Side-chain edits in a nanobody against a bacterial HTH cro/C1-type domain

The surface this nanobody covers is mostly helical, with a short loop running through it and charged side chains set among small nonpolar ones. It belongs to a bacterial HTH cro/C1-type domain-containing protein, of which the sequence here may be a single domain. All the structures and binding effects below come from a computer prediction, and none has been measured in a laboratory.

Target sequence: MSSEKDHRIVCTLDAVLAARGMTLTELSERTGLTMANLSILKTGKARAVRFTTLTAICEALGCQPGDLFAID

Starting nanobody: QVQLVESGGGMVQPGGSLRLSCAASGFTFSDYLMSWVRRAPGKGPEWVSDIGFRGSYKYYADSVKGRFTISRDNAKNTLYLQMNSLKPEDTALYYCVKTEVRGGILTESWGQGTQVTVSS

Structure prediction before any mutation:
Amino acid sequence: MSSEKDHRIVCTLDAVLAARGMTLTELSERTGLTMANLSILKTGKARAVRFTTLTAICEALGCQPGDLFAID
Amino acid sequence: QVQLVESGGGMVQPGGSLRLSCAASGFTFSDYLMSWVRRAPGKGPEWVSDIGFRGSYKYYADSVKGRFTISRDNAKNTLYLQMNSLKPEDTALYYCVKTEVRGGILTESWGQGTQVTVSS
């Protein structure tokens, strides 16, 4: 699951979860994504994210895709 | 400027039904996650349900799952809560809440609430 290319995208899912008072487990339940897939996204190990996955996460958290990512 | 006005509360016997409405104005309703939160007498707030921007993503507290249905009509700027099989423990002031997370900061706007009382 790790990227073969280095990328500079930083995932800020932790900050959004903290603001919502929501656990990763609760996000997994809301989105139907596995804990493993969410953890890989949260730690920056994901090489890609489907737009449908981003939609589910943003809808569950009440945020925009730009709240989940930044560039280093 | 943000206004959230709840209605549809009242007294009902156990097992009864009520439909709550929340009229929203002063913001682009369809851009925001909306919630119902309730506060029983002398208690802190309890989140009841969330609904995503377009109305297809709906989430419920375990205590209401299967009995309550959240919905929204973005053309009418209105949030709804259909409450069935009501129990005395559902007695509370029910609030419509606009929620946004931006830059890791949670912002909430609350209505005045509508009272729901379930007693025989």

Numbering is sequential along each chain and follows no antibody scheme. In the starting model, the binder's CDR2 lies against the target's helical residues Thr55, Ala56, Glu59 and Ala60, and forms salt bridges with target Arg20 and Arg30. CDR3 covers target Val16, Ala19 and Arg20 and reaches the loop at Gly62. Note that both chains have a residue 59 at the interface, a tyrosine in the binder and a glutamate in the target.

Each step edits the working design, meaning the best variant so far, and is compared with it.

1. Val101Thr changes a CDR3 valine that rests against target Val16 and Arg20, with its backbone hydrogen-bonded to that of Gly62. Predicted affinity falls, and valine stays. The variant cannot be placed reliably on the target. Threonine is nearly the same shape as valine, so the likely cost is putting a hydroxyl where a methyl group had nonpolar company.

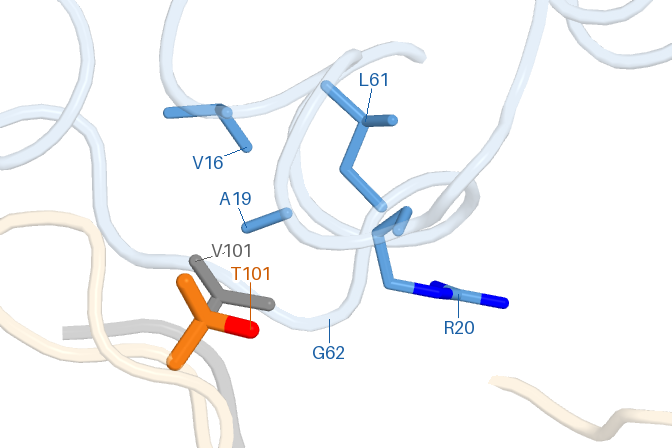
Val101Thr laid onto the earlier design's pose, with the old side chain in gray, the new one in orange, and target residues including Val16, Arg20 and Gly62 in blue. Dashes in these pictures mark polar contacts in a single prediction; the text follows the consensus of the predictions, so the two can differ.

2. Glu100Arg reverses the charge of a CDR3 residue that only grazes target Gly62. The edit is predicted to be helpful and joins the working design. Arginine makes the same marginal contact, so direct contacts do not explain the gain. Longer-range electrostatics may, since this face of the target carries the acidic Glu59 and Asp67.

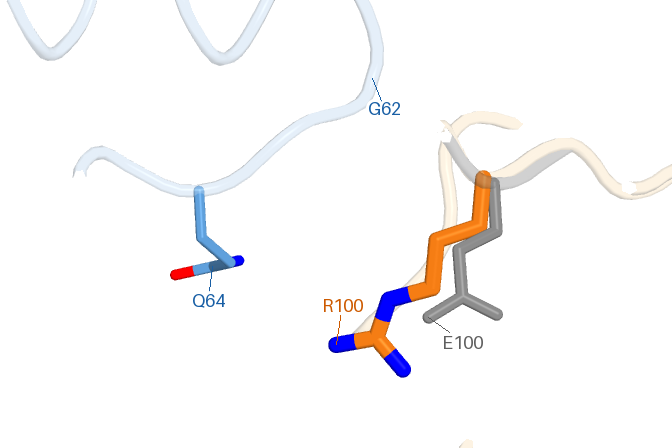
Glu100Arg beside target Gly62 and Gln64.

3. Tyr57Leu replaces a CDR2 ring that lies against target Ala56 and Glu59. This is predicted to be harmful, so tyrosine is retained. No dependable binding arrangement emerges for the variant. Leucine is hydrophobic too, but its branched end probably cannot cover the helix as a broad, flat ring does.

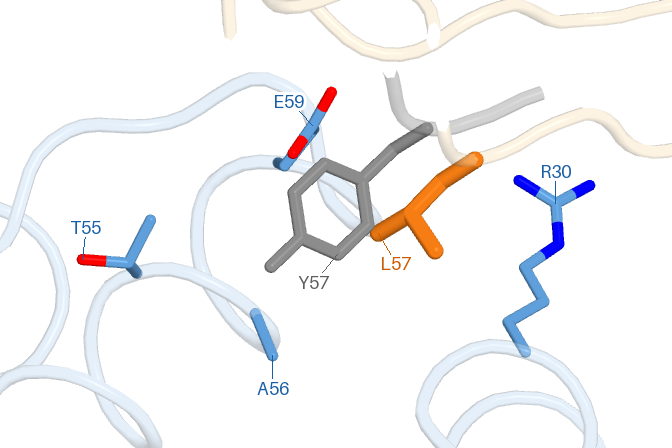
Tyr57Leu with target Arg30, Thr55, Ala56 and Glu59.

4. Val101Ile adds a carbon to the side chain that meets target Val16 and Arg20. Predicted affinity is essentially unchanged, and the working design keeps valine. Isoleucine preserves those contacts and the backbone bond to target Gly62, and also reaches Cys63. Nearby, binder Arg102 gains contact with target Gln64 and a salt bridge to Asp67. The site seems to accept a slightly larger aliphatic group without rewarding it.

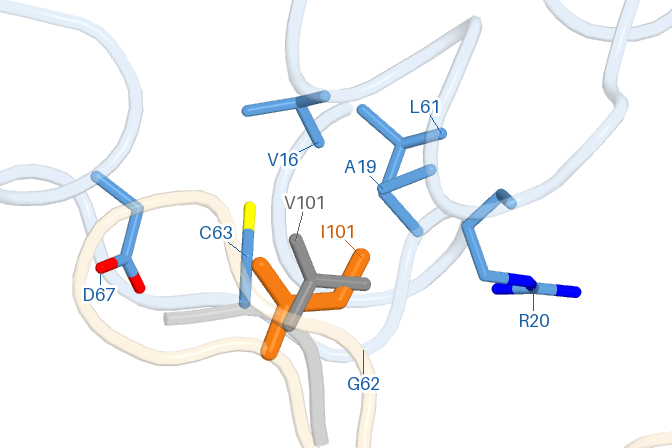
Val101Ile among target residues including Val16, Arg20, Gly62 and Cys63.

5. Arg54Ser/Gly103Lys edits both binding loops. In CDR2, Arg54 hardly meets target Glu59, while in CDR3, Gly103 hydrogen-bonds through its backbone to target Asp67. Predicted affinity rises sharply, and both edits are carried forward. Ser54 bonds to Glu59 through its backbone and its hydroxyl, and Lys103 keeps the backbone bond to Asp67. Binder Thr99 regains contact with target Arg20, as binder Leu106 leaves Ala19. A short hydrogen-bond donor beside a carboxylate is a plausible source of the gain, but so is a positive charge near Asp67, and neither edit is tested alone.

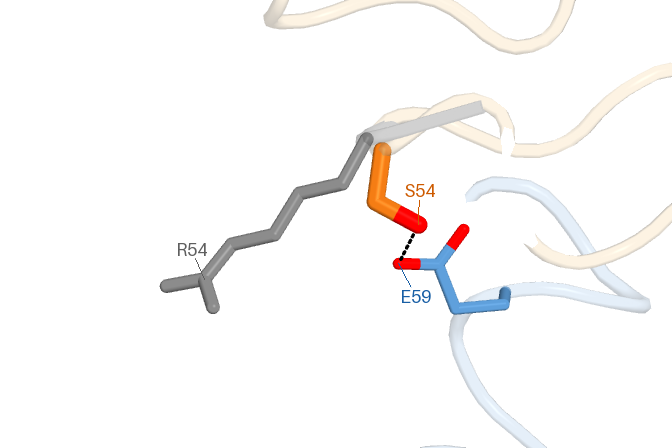
Arg54Ser next to target Glu59.

6. Tyr57Ile removes the ring that now spans target Thr55, Ala56 and Glu59. A large fall in predicted affinity follows, and the edit is dropped. Isoleucine touches only Glu59, and a salt bridge gained between binder Arg102 and target Asp67 does not make up the difference. Together with the leucine result, this suggests that the position needs tyrosine's reach and shape as well as nonpolar character.

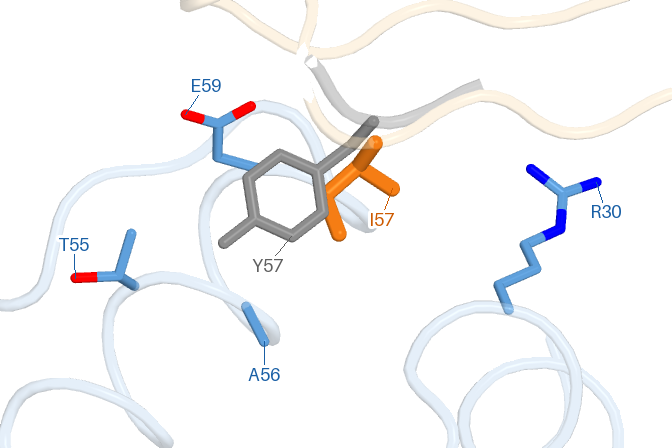
Tyr57Ile shown with target Arg30, Thr55, Ala56 and Glu59.

7. Tyr59Glu puts an acid in place of the CDR2 tyrosine that leans on target Arg30 and Ala60. It is predicted to be very harmful and is not kept. The model finds no trustworthy placement for this binder. Although glutamate could in principle pair with Arg30, it probably cannot replace a ring's packing against the arginine and the alanine methyl group, and the target's own Glu59 may repel it.

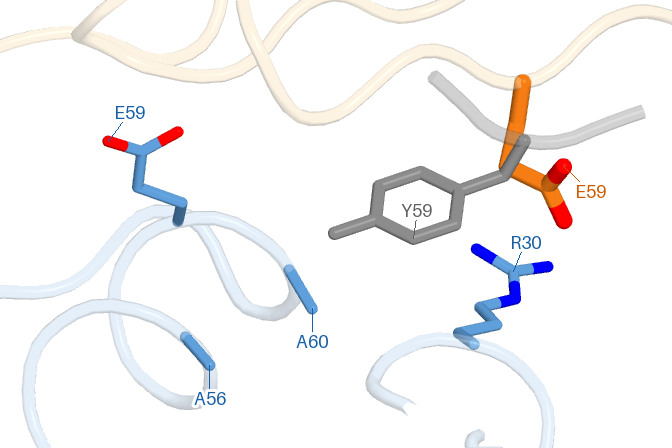
Binder edit Tyr59Glu with target Arg30, Ala56, Glu59 and Ala60.

8. Phe53Gln/Tyr59Thr exchanges two CDR2 aromatics for polar residues. Phe53 covers target Glu59, Gly62 and Cys63, with a backbone bond to Glu59, and binder Tyr59 contacts target Arg30 and Ala60. Predicted affinity falls steeply, so both rings stay. Gln53 keeps its Glu59 contacts and bonds to the Cys63 backbone, while Thr59 touches and bonds to Arg30 but loses Ala60. Binder Tyr57 also leaves target Thr55, and binder Thr99 leaves Arg20. The new hydrogen bonds apparently do not repay the lost packing, though each edit's share is unknown.

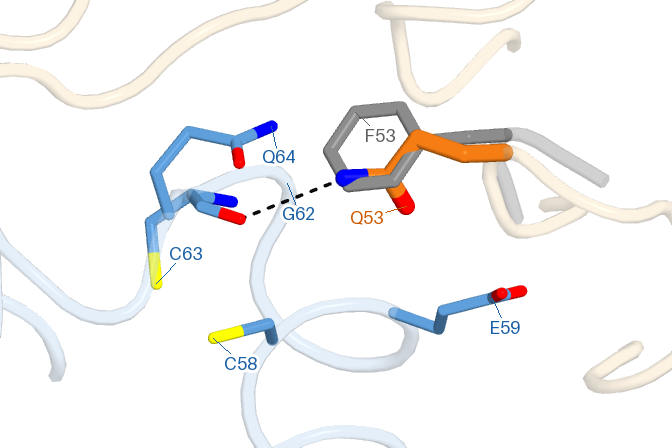
Phe53Gln near target Cys58, Glu59, Gly62, Cys63 and Gln64.

9. Gly52Arg/Tyr59Trp enlarges two CDR2 residues, a glycine that just brushes target Glu59 and the tyrosine against target Arg30 and Ala60. The pair is predicted to be strongly harmful, leaving the working design as it was. The modelled complex is too uncertain to read contacts from. Crowding is a reasonable guess, and it could arise at either position.

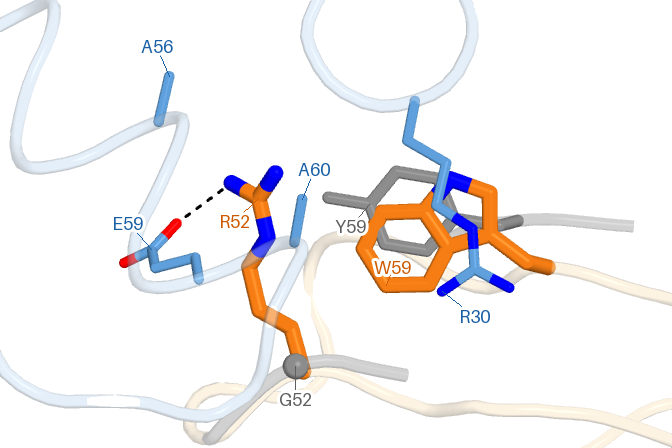
Gly52Arg/Tyr59Trp with target Arg30, Ala56, Glu59 and Ala60.

10. Thr99Ser takes a methyl group off a CDR3 residue that sits against target Arg20. Predicted affinity rises, and serine enters the working design. Ser99 hydrogen-bonds to Arg20, which gives up its salt bridge to binder Asp50. Binder Leu106 now lies against target Ala19 and Arg20, and binder Arg102 pairs with target Asp67. The smaller side chain may let Arg20 and CDR3 settle together more closely.

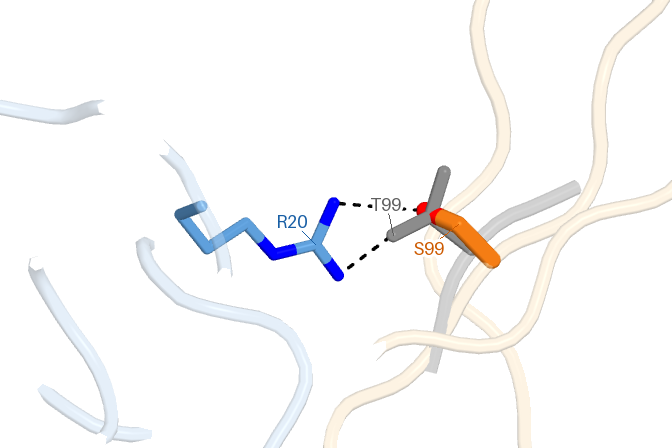
Thr99Ser beside target Arg20.

11. Tyr57Glu/Arg102Leu alters the ring over target Thr55, Ala56 and Glu59, along with the CDR3 arginine that touches target Gln64 and pairs with Asp67. Predicted affinity falls a long way, and neither edit is adopted. Glu57 contacts only target Glu59, a like charge, and Leu102 scarcely reaches Asp67. Reduced helix coverage, charge repulsion and the missing salt bridge could all contribute.

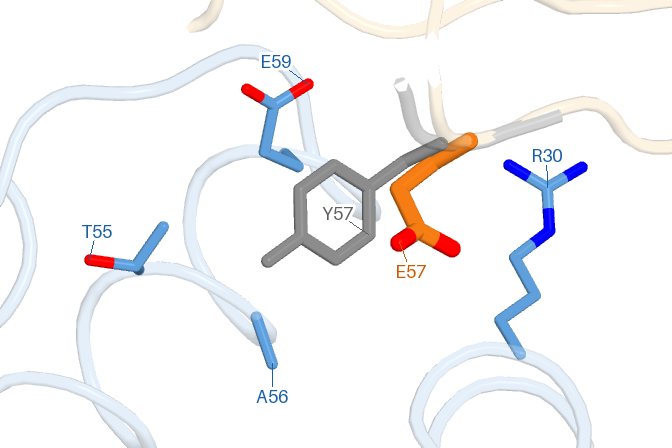
Tyr57Glu alongside target Arg30, Thr55, Ala56 and Glu59.

12. Val101His introduces an imidazole where valine now nestles against target Val16, Ala19 and Arg20 and bonds to the Gly62 backbone. The edit is predicted to be very harmful, so valine remains. No reliable complex is obtained. Histidine is both bulkier and more polar, which probably suits this small nonpolar patch poorly.

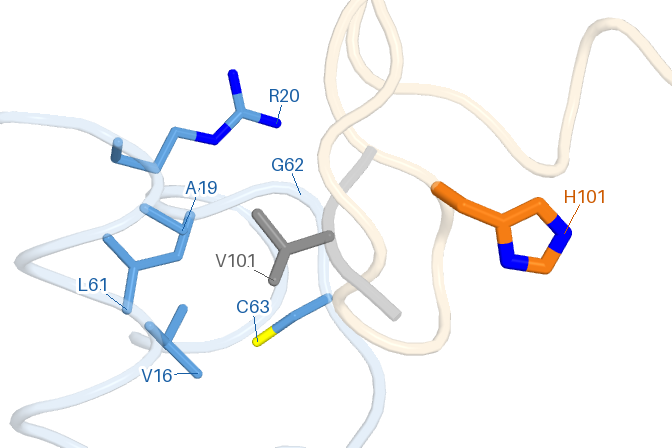
Val101His laid onto the earlier design's pose, with target residues including Val16, Ala19, Arg20 and Gly62.

13. Arg100Asn neutralizes a binder residue that only skims target Arg20 and Gly62. Predicted affinity falls, and arginine is kept. Asparagine is just as peripheral, but binder Tyr57 shifts from target Thr55 and Ala56 to Ala60 and Arg30, hydrogen-bonding to the latter, and binder Asp50 loses its packing against Arg30. The local contacts offer no explanation. Arginine has now outranked both an acidic and a neutral residue here, which is consistent with a benefit from positive charge.

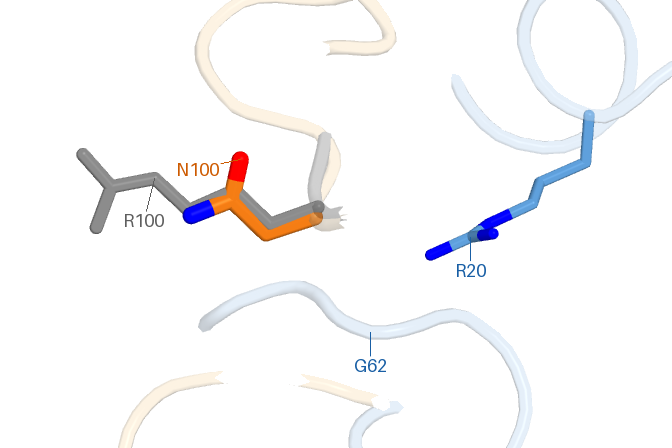
Arg100Asn near target Arg20 and Gly62.

14. Ser54Thr/Ser99Val puts branched residues in place of two binder serines. Ser54 bonds to target Glu59 through backbone and side chain, and Ser99 bonds to target Arg20. The result is a large fall in predicted affinity, and both serines stay. Thr54 keeps the side-chain bond but loses the backbone one, while Val99 touches Arg20 without bonding to it. Among other shifts, binder Asp50 and Arg100 gain salt bridges to target Arg20 and Asp67 respectively, while binder Tyr57 and Val101 lose some packing. Either missing hydrogen bond could be responsible.

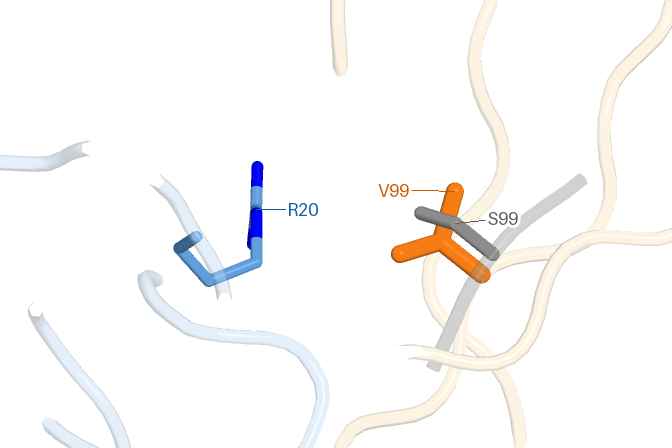
Ser99Val with target Arg20.

15. Tyr59Phe removes the hydroxyl from the binder ring resting on target Arg30 and Ala60. It is predicted to be harmless but brings no clear gain, so the working design retains tyrosine. Phenylalanine makes the same contacts. Set beside the glutamate result, this implies that the ring does the work and the hydroxyl is dispensable.

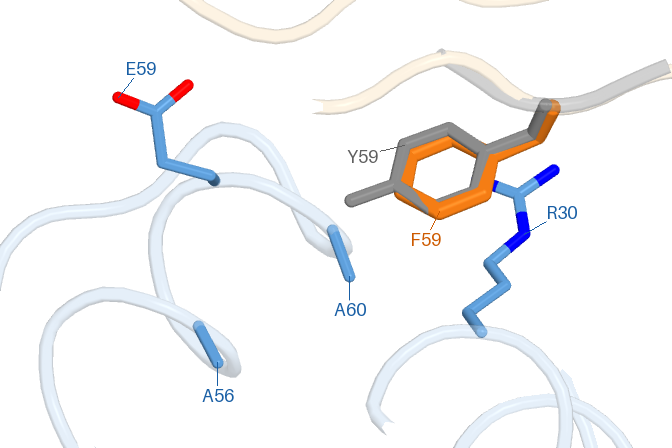
Binder edit Tyr59Phe beside target Arg30, Ala56, Glu59 and Ala60.

16. Gly52His adds a side chain to the CDR2 glycine that lies at the edge of contact with target Glu59. Predicted affinity falls heavily, and glycine is retained. The variant has no well-defined position on the target. There may be no room for a large side chain, or the loop may need glycine's backbone freedom. Either would also fit step 9, whose loss therefore cannot be pinned on its tryptophan.

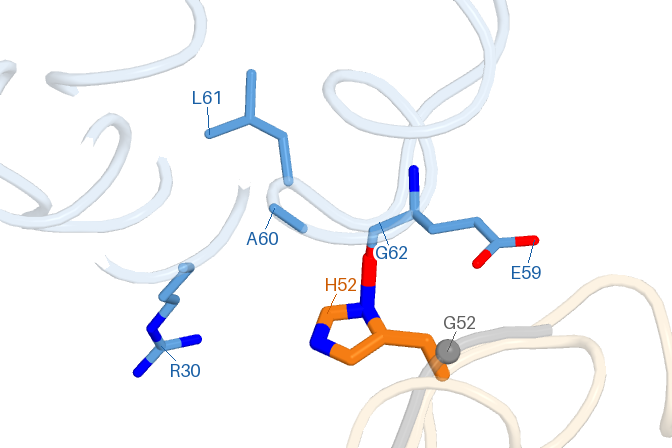
Gly52His with target Arg30, Glu59, Ala60, Leu61 and Gly62.

17. Ser54Thr/Ser99Ala changes the binder serines that hydrogen-bond to target Glu59 and Arg20 respectively. This combination is predicted to be very harmful and is set aside. Thr54 again lacks the backbone bond, and Ala99 makes no stable contact with the target. Target Arg20 loses binder Leu106 and returns to binder Asp50, while binder Phe53 picks up target Cys58. Threonine is common to this step and step 14, but both also remove the hydroxyl at position 99, so the cause remains open.

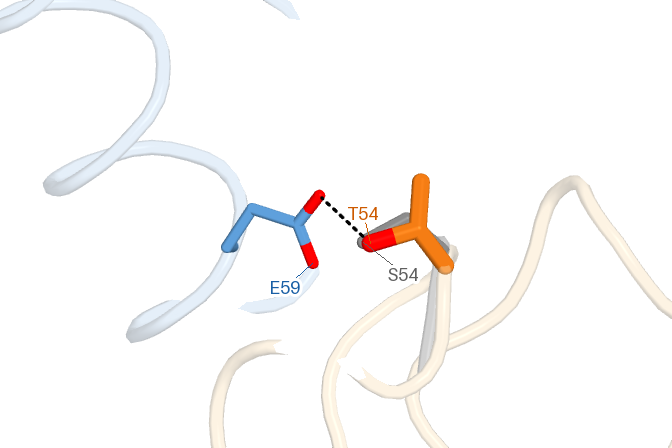
Ser54Thr beside target Glu59.

18. Val101Arg places a long, charged side chain where valine meets target Val16, Ala19 and Arg20 and bonds to the Gly62 backbone. Predicted affinity falls sharply, and the working design is unchanged. The binder's placement becomes uncertain. Arginine is probably too large and polar for the patch, and it would bring a positive charge close to target Arg20.

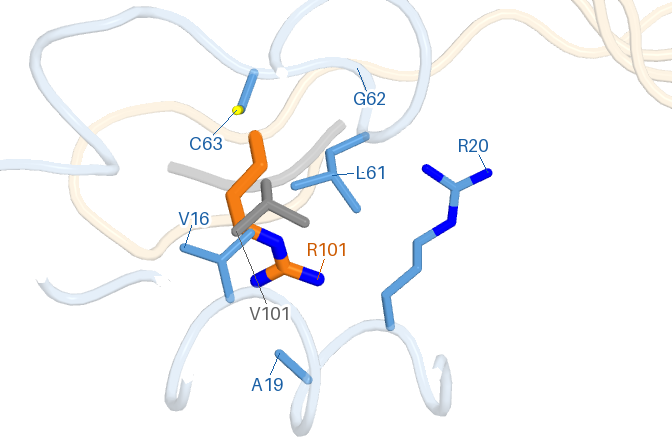
Val101Arg among target residues including Val16, Ala19, Arg20 and Gly62.

19. Asp50Trp/Val101Trp replaces the CDR2 aspartate that forms a salt bridge with target Arg30 and the valine against target Val16, Ala19 and Arg20. The pair is predicted to be strongly harmful and is not carried forward. Trp50 lies against Arg20 and Arg30 but cannot form a salt bridge. Trp101 keeps the backbone bond to target Gly62 and spreads over Ala15, Val16, Ala19, Cys63 and Asp67, leaving Arg20. Binder Leu33 gains target Leu61, while binder Tyr59 loses Ala60. Wider contact need not mean a better fit, and either the added bulk or the lost charge pairing could be the cost.

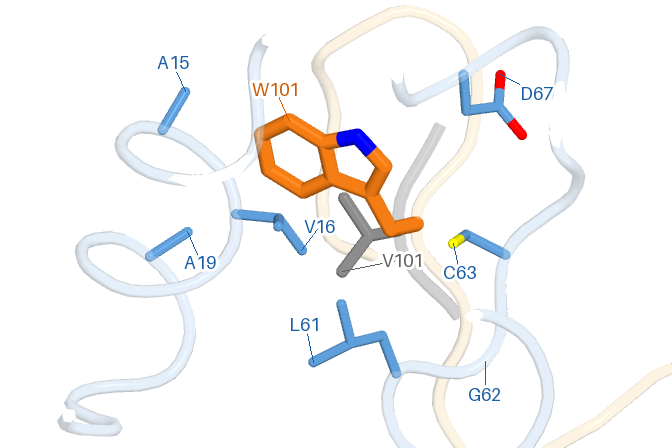
Val101Trp with target residues including Ala15, Val16, Ala19, Cys63 and Asp67.

The best design in the series is the working design from step 10, which carries Arg54Ser/Thr99Ser/Glu100Arg/Gly103Lys. Its predicted affinity is far above that of the start, and its interface is modelled with confidence.

Final nanobody: QVQLVESGGGMVQPGGSLRLSCAASGFTFSDYLMSWVRRAPGKGPEWVSDIGFSGSYKYYADSVKGRFTISRDNAKNTLYLQMNSLKPEDTALYYCVKSRVRKGILTESWGQGTQVTVSS

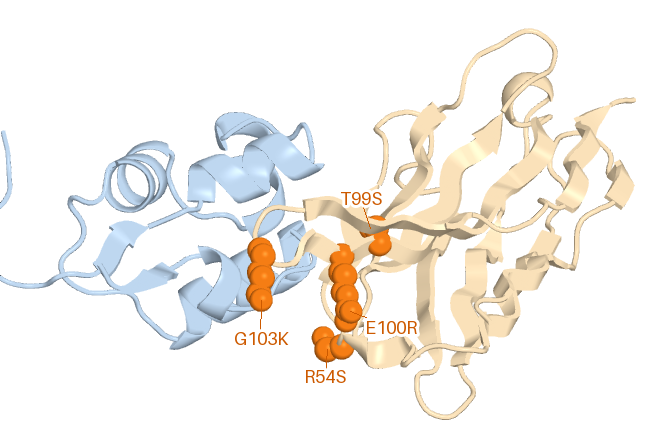
The whole final complex, with the target in pale blue, the binder in pale orange and the side chains that differ from the start as orange spheres.

Against this target, the predictions favor aromatic coverage from CDR2. That means tyrosine at binder position 57 across target Thr55, Ala56 and Glu59, and tyrosine or phenylalanine at binder position 59 against target Arg30 and Ala60. They also favor keeping glycine at 52. Binder Phe53 over the target loop, Ser54 bonded to target Glu59 and Asp50 paired with target Arg30 all look worth preserving, although each is edited only alongside another residue.

In CDR3, the predictions favor valine or isoleucine at 101, where the side chain meets the patch around target Val16 and the backbone bonds to Gly62. Serine is preferred to threonine at 99, facing target Arg20, and arginine is the best residue tried at 100 despite making little contact. Binder Arg102 and Lys103 engage target Asp67, by a salt bridge and a backbone bond respectively, though their support also comes from paired edits.

The predictions argue against polar or bulky residues at binder position 101, large side chains at 52, aliphatic replacements at 57, an acid at 59, and replacing the serines at 54 and 99 together. Overall they favor a binder that keeps its rings against the helices and uses compact side chains where the chains come close, since added hydrogen bonds and salt bridges repeatedly fail to compensate once that fit is disturbed.